Student: The target is plant 3-oxoacyl-[acyl-carrier-protein] reductase: MKNSNTMTIAADGALSDLSQKVVLVTGSSSGLGRDFCIALARQGCQVIAAARRTNRLQVLLEELTSLQPHRPHLLLPLDVTAPEPDIDAAVEKSWQALGRIDVLVNNAGVRGEVKMSLDLDSGEWSKVMTTNLQGVWLMSKAVGRRMRAAKISGSIINISSTSSLERGLLVGNAAYASSKAALNQLTKVMALELGKFKIRVNAVASGIFKSEITDELFQKPWVHKVAEKLVPMQRWGLANPDMTSLIVLLASDSSAYVSGTIFIVDGGYSIAGMLLQSSL

The starting minibinder is: MSDKKEKIDKLEKYAKKTIKEYGIDETEAYEFLLFLIKDYMKGNTDYETAVELLDDKLDTLIEKKKK

Tutor: All the structures and binding outcomes here are computed rather than measured.

Student: What happens when the binder's threonine 27 goes to isoleucine and leucine 33 to tyrosine?

Tutor: Predicted affinity is about unchanged, so the parent sequence stays. Ile27 keeps threonine's contacts with the target's Lys229 and Leu230 and adds Lys225. Tyr33 rests against target Trp222 as leucine did, while binder Ile37 loses touch with that ring.

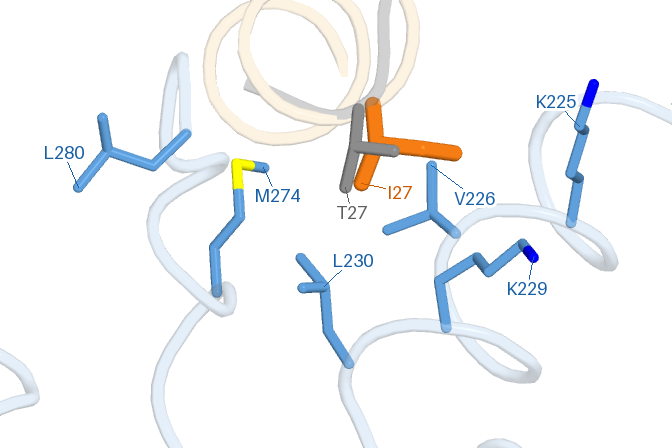
Threonine 27 to isoleucine near Lys225, Lys229 and Leu230, with the old side chain gray, the new one orange and target residues blue. Each close-up shows one of several predicted models, with close polar atoms joined by dashes; the text counts only contacts that most of the models share.

Student: And leucine 34 to valine with aspartate 39 to lysine?

Tutor: These swaps are expected to reduce affinity sharply and are dropped. No reliable binding arrangement emerges. Leu34 nestles among the target's Leu217, Trp222, Val223 and Trp236, which the shorter valine may not reach. Asp39 forms a salt bridge with target Arg111, which lysine would probably repel. Either could be responsible.

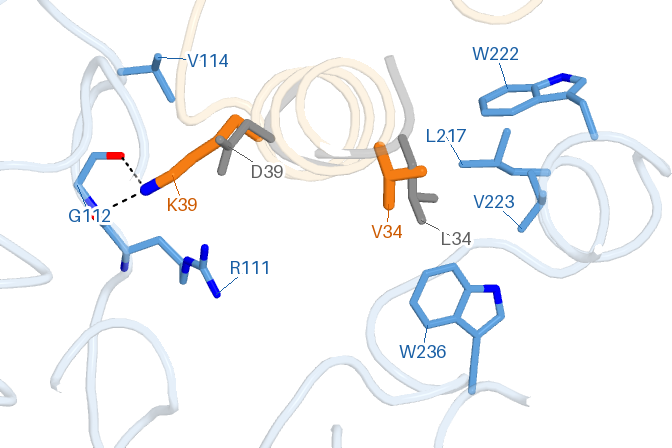
Leucine 34 to valine and aspartate 39 to lysine, with target Leu217, Trp222 and Arg111.

Student: What about tyrosine 30 to histidine and phenylalanine 35 to histidine?

Tutor: Predicted affinity rises, and this variant becomes the parent sequence. Both sit on the binder's second helix. His30 keeps tyrosine's contact with target Trp222. His35 lies against the target's Leu170 and Ile208 as phenylalanine did, and its polar ring adds a hydrogen bond to Tyr269. That may contribute, though neither swap appears alone.

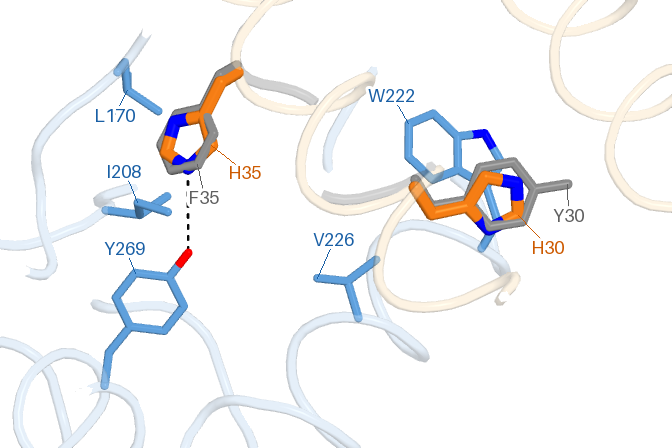
Tyrosine 30 and phenylalanine 35 to histidine, with target Trp222, Leu170, Ile208 and Tyr269.

Student: How do glutamate 12 to glutamine and lysine 38 to arginine fare?

Tutor: They are expected to hurt badly, leaving the binder's placement uncertain, so neither stays. Glu12, on the first helix, pairs with target Lys220 and hydrogen-bonds to Trp222, and neutral glutamine cannot keep that salt bridge. Lys38 lies against target Phe218, where arginine's broader tip may fit poorly.

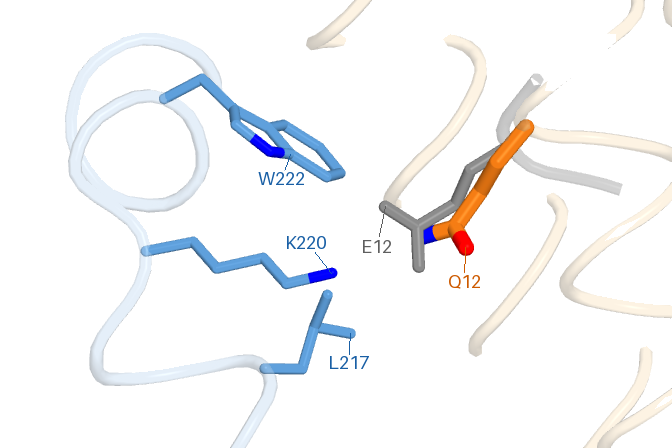
Glutamate 12 to glutamine, with target Lys220 and Trp222.

Student: Suppose methionine 41 goes to lysine and asparagine 44 to histidine?

Tutor: Predicted affinity falls steeply, with no dependable docked structure, and both are discarded. Lysine would bring charge to where Met41 covers the target's Ile213, Thr214 and Leu217. Asn44, in a binder loop, touches target Arg111 and shares a backbone hydrogen bond with Val114, a geometry histidine might disturb.

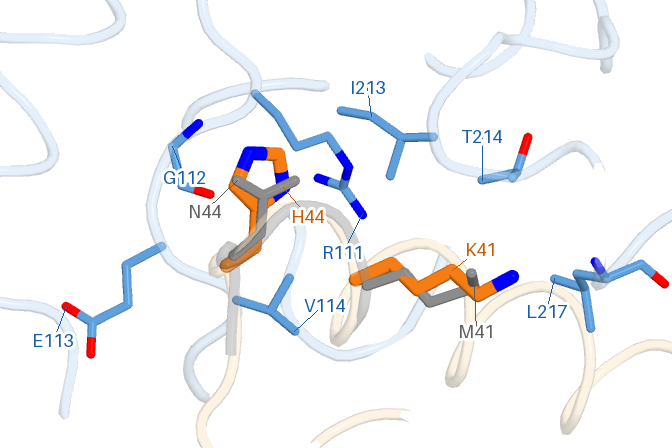
Methionine 41 to lysine and asparagine 44 to histidine, overlaid on the parent's pose near target Ile213, Leu217, Arg111 and Val114.

Student: What of aspartate 9 to tyrosine with histidine 30 to leucine?

Tutor: Little change in affinity is expected, so the parent sequence stands. Asp9 only grazes target Lys220, and Tyr9 finds no lasting partner. Leu30 takes over histidine's contact with target Trp222, which binder Lys16 now also touches.

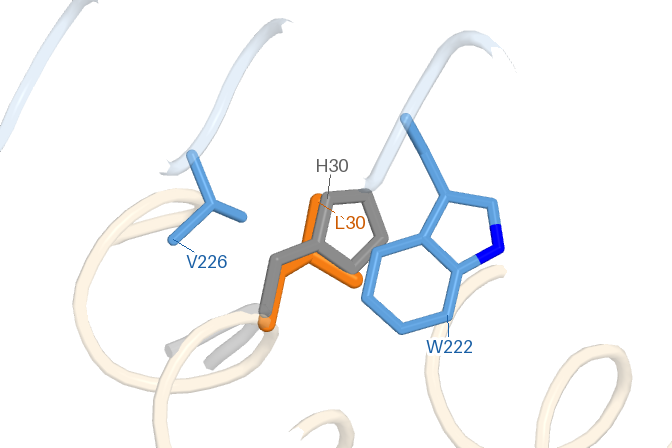
Histidine 30 to leucine, with target Trp222 and Val226.

Student: And histidine 35 to glycine with threonine 45 to glutamine?

Tutor: A large fall in predicted affinity rules this pair out. Glycine gives up the target's Leu170, Ile208 and Tyr269 and may loosen the helix. Gln45 merely brushes target Val114, like threonine. Binder Lys38 picks up Ile208, but Asp39 loses its contact with Val114, and Asn44 its backbone bond there. Glycine is the likelier cause.

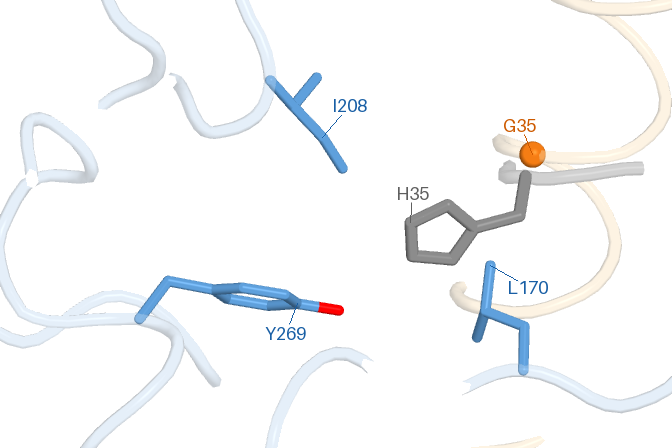
Histidine 35 to glycine, with target Leu170, Ile208 and Tyr269.

Student: What if histidine 30 to leucine comes with threonine 45 to isoleucine?

Tutor: Predicted affinity holds level, and neither is kept. Leu30 again meets target Trp222, and Ile45, in the loop, sits more snugly on target Val114 than threonine. Binder Asp9 and Lys16 also engage the target's Lys220 and Trp222, respectively, so extra contacts need not bring a gain.

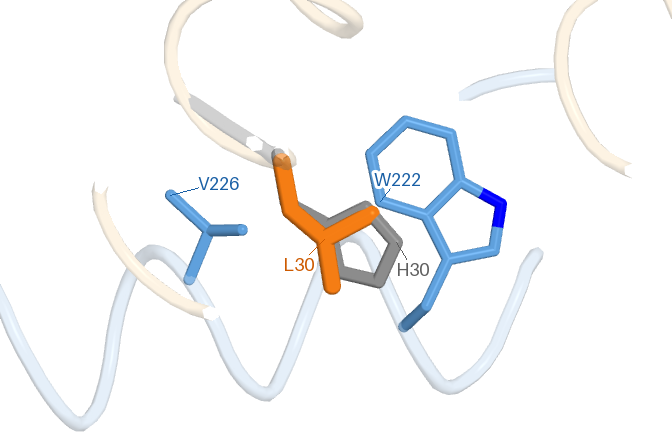
Histidine 30 to leucine, beside target Trp222 and Val226.

Student: How about histidine 35 to tryptophan and methionine 41 to tryptophan?

Tutor: That is expected to reduce affinity, so the parent sequence remains. Trp35 still contacts the target's Leu170 and Ile208 but lacks the bond to Tyr269. Trp41 keeps only Thr214, losing Ile213 and Leu217. The rings may be too bulky, despite a new salt bridge from binder Lys38 to target Glu212.

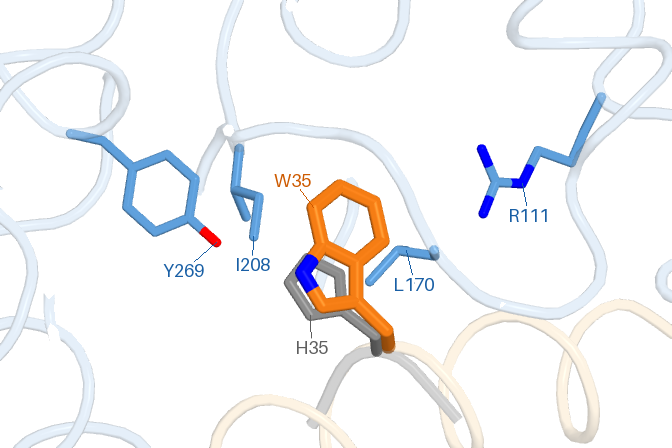
Histidine 35 to tryptophan, with target Leu170, Ile208 and Tyr269.

Student: What comes of threonine 27 to isoleucine with leucine 53 to phenylalanine?

Tutor: The pair is expected to enhance affinity and enters the parent sequence. Ile27 again adds target Lys225. On the third helix, Leu53 only skims the target's Val114, Met116 and Val171, whereas the larger Phe53 presses against them and reaches Lys115 and Gly172. Since the earlier Ile27 variant made no difference, phenylalanine filling this mostly nonpolar patch is the likelier explanation.

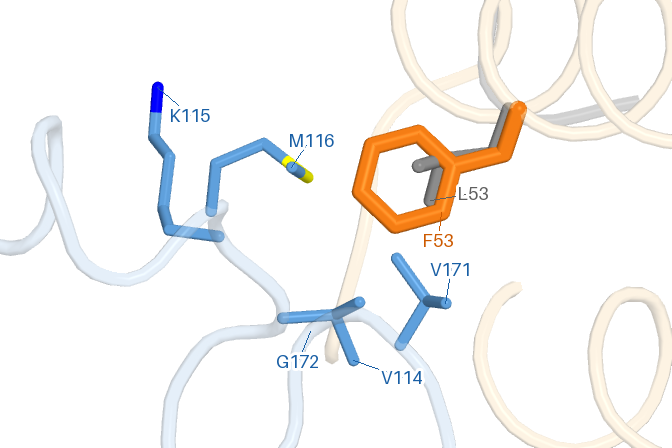
Leucine 53 to phenylalanine, with target Val114, Met116 and Val171.

Student: And histidine 30 to tyrosine with aspartate 55 to glutamate?

Tutor: Predicted affinity hardly moves, so neither is adopted. Both rings at 30 contact target Trp222, and neither acid at 55 steadily engages the target. Binder Glu12 loses its packing against target Lys220. Tyrosine's uneventful return suggests the earlier double histidine gain owed more to position 35.

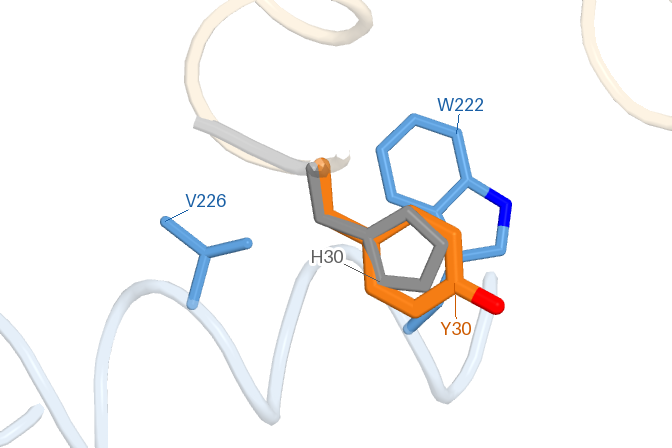
Histidine 30 to tyrosine, with target Trp222 and Val226.

Student: What about histidine 30 to asparagine with threonine 45 to isoleucine?

Tutor: This is expected neither to help nor to hurt, leaving the parent sequence as it is. Asn30 still touches target Trp222, Ile45 settles onto Val114, and binder Glu28 reaches target Met274. Binder His35 loses its bond to Tyr269, so that bond appears dispensable here.

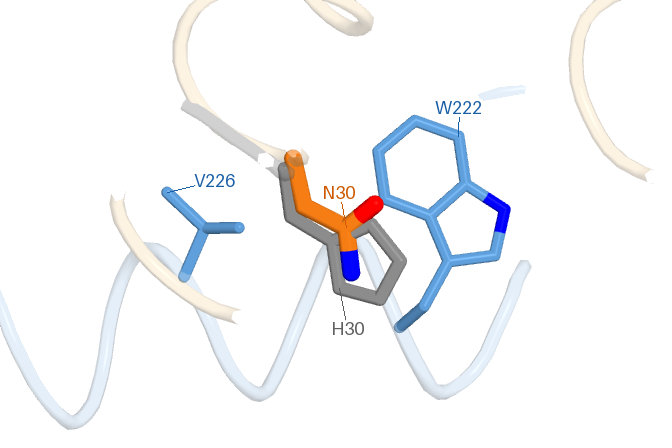
Histidine 30 to asparagine, with target Trp222 and Val226.

Student: How does methionine 41 to threonine do with asparagine 44 to tyrosine?

Tutor: Predicted affinity drops heavily, no convincing complex forms, and both swaps are set aside. Threonine may be too short and polar to cover the target's Ile213 and Leu217 as methionine does. Tyrosine may crowd the loop where Asn44 meets target Arg111 and Val114. Their effects cannot be separated.

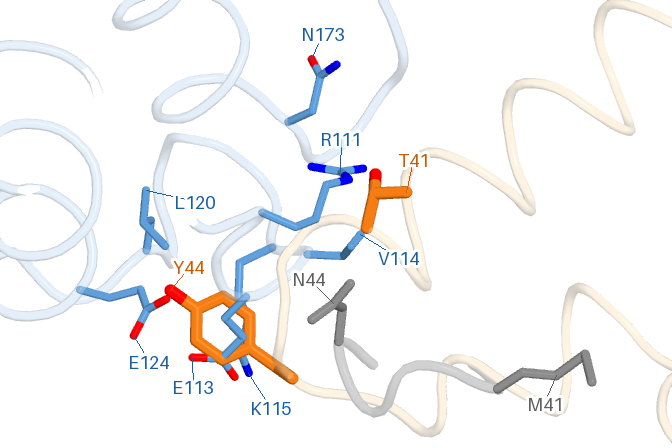
Methionine 41 to threonine and asparagine 44 to tyrosine, overlaid on the parent's pose with target Arg111 and Val114.

Student: And lysine 38 to methionine with lysine 42 to glutamate?

Tutor: These are expected to help, giving a new parent sequence. Met38 keeps lysine's contact with target Phe218 and adds Ile208, plausibly because an uncharged chain suits these greasy neighbors. Glu42 rests on target Thr214, which lysine scarcely reached, and binder Leu34 gains Phe218. Either swap could account for the improvement.

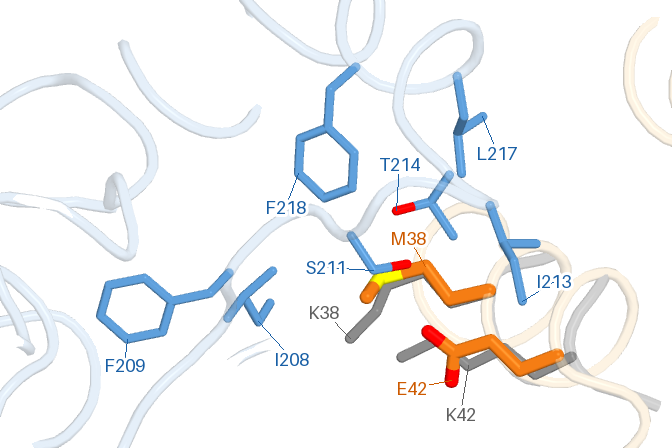
Lysine 38 to methionine and lysine 42 to glutamate, with target Ile208, Thr214 and Phe218.

Student: What about methionine 41 to isoleucine and threonine 45 to isoleucine?

Tutor: Predicted affinity stays much the same, and neither carries forward. Ile41 covers the target's Ile213, Thr214 and Leu217 like methionine, and Ile45 contacts Val114, as threonine by now does. Binder Glu42 gains target Ile213, while Leu34 loses Phe218.

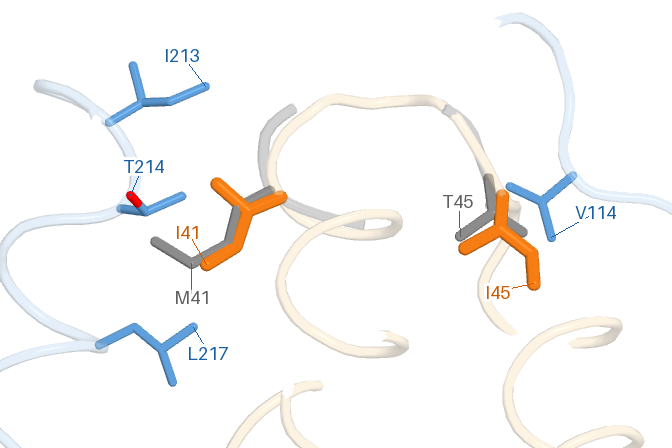
Methionine 41 and threonine 45 to isoleucine, with target Val114, Ile213 and Leu217.

Student: Which design comes out best overall?

Tutor: The one with Ile27, His30, His35, Met38, Glu42 and Phe53. Its predicted affinity is far above the starting design's, and its interface is modelled with confidence: MSDKKEKIDKLEKYAKKTIKEYGIDEIEAHEFLLHLIMDYMEGNTDYETAVEFLDDKLDTLIEKKKK

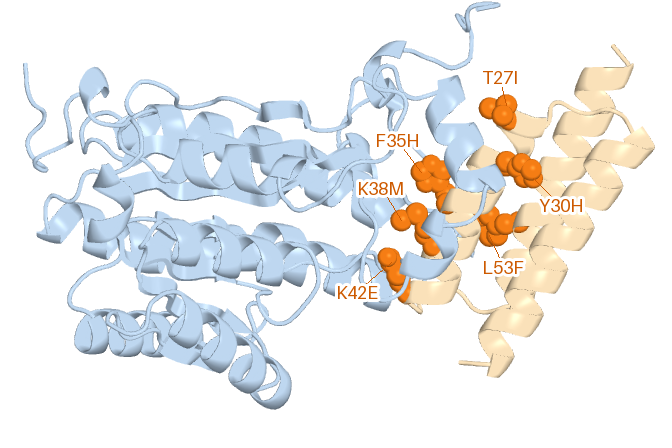
The whole final complex, with the target pale blue, the binder pale orange and the changed side chains as orange spheres.

Student: So what does this target want from a binder?

Tutor: The predictions favor a second helix that lays nonpolar side chains along the target's Ile208, Ile213, Leu217, Phe218 and Trp222: leucine at 34, isoleucine at 37, methionine at 38, and methionine or isoleucine at 41. They also favor histidine at 35 against target Leu170 and Ile208, and phenylalanine at 53 against Val114, Met116 and Val171. Around these, binder Glu12 and Asp39 pair with target Lys220 and Arg111, Asn44 holds the backbone of Val114, and Glu42 rests on Thr214. Position 30 accepts varied side chains, and 45 takes threonine or isoleucine.

Because the swaps come in pairs, the warnings are inferences. The predictions favor keeping those acidic charges and avoiding a shorter residue at 34, glycine or tryptophan at 35, arginine at 38, polar or very bulky residues at 41, and rings at 44.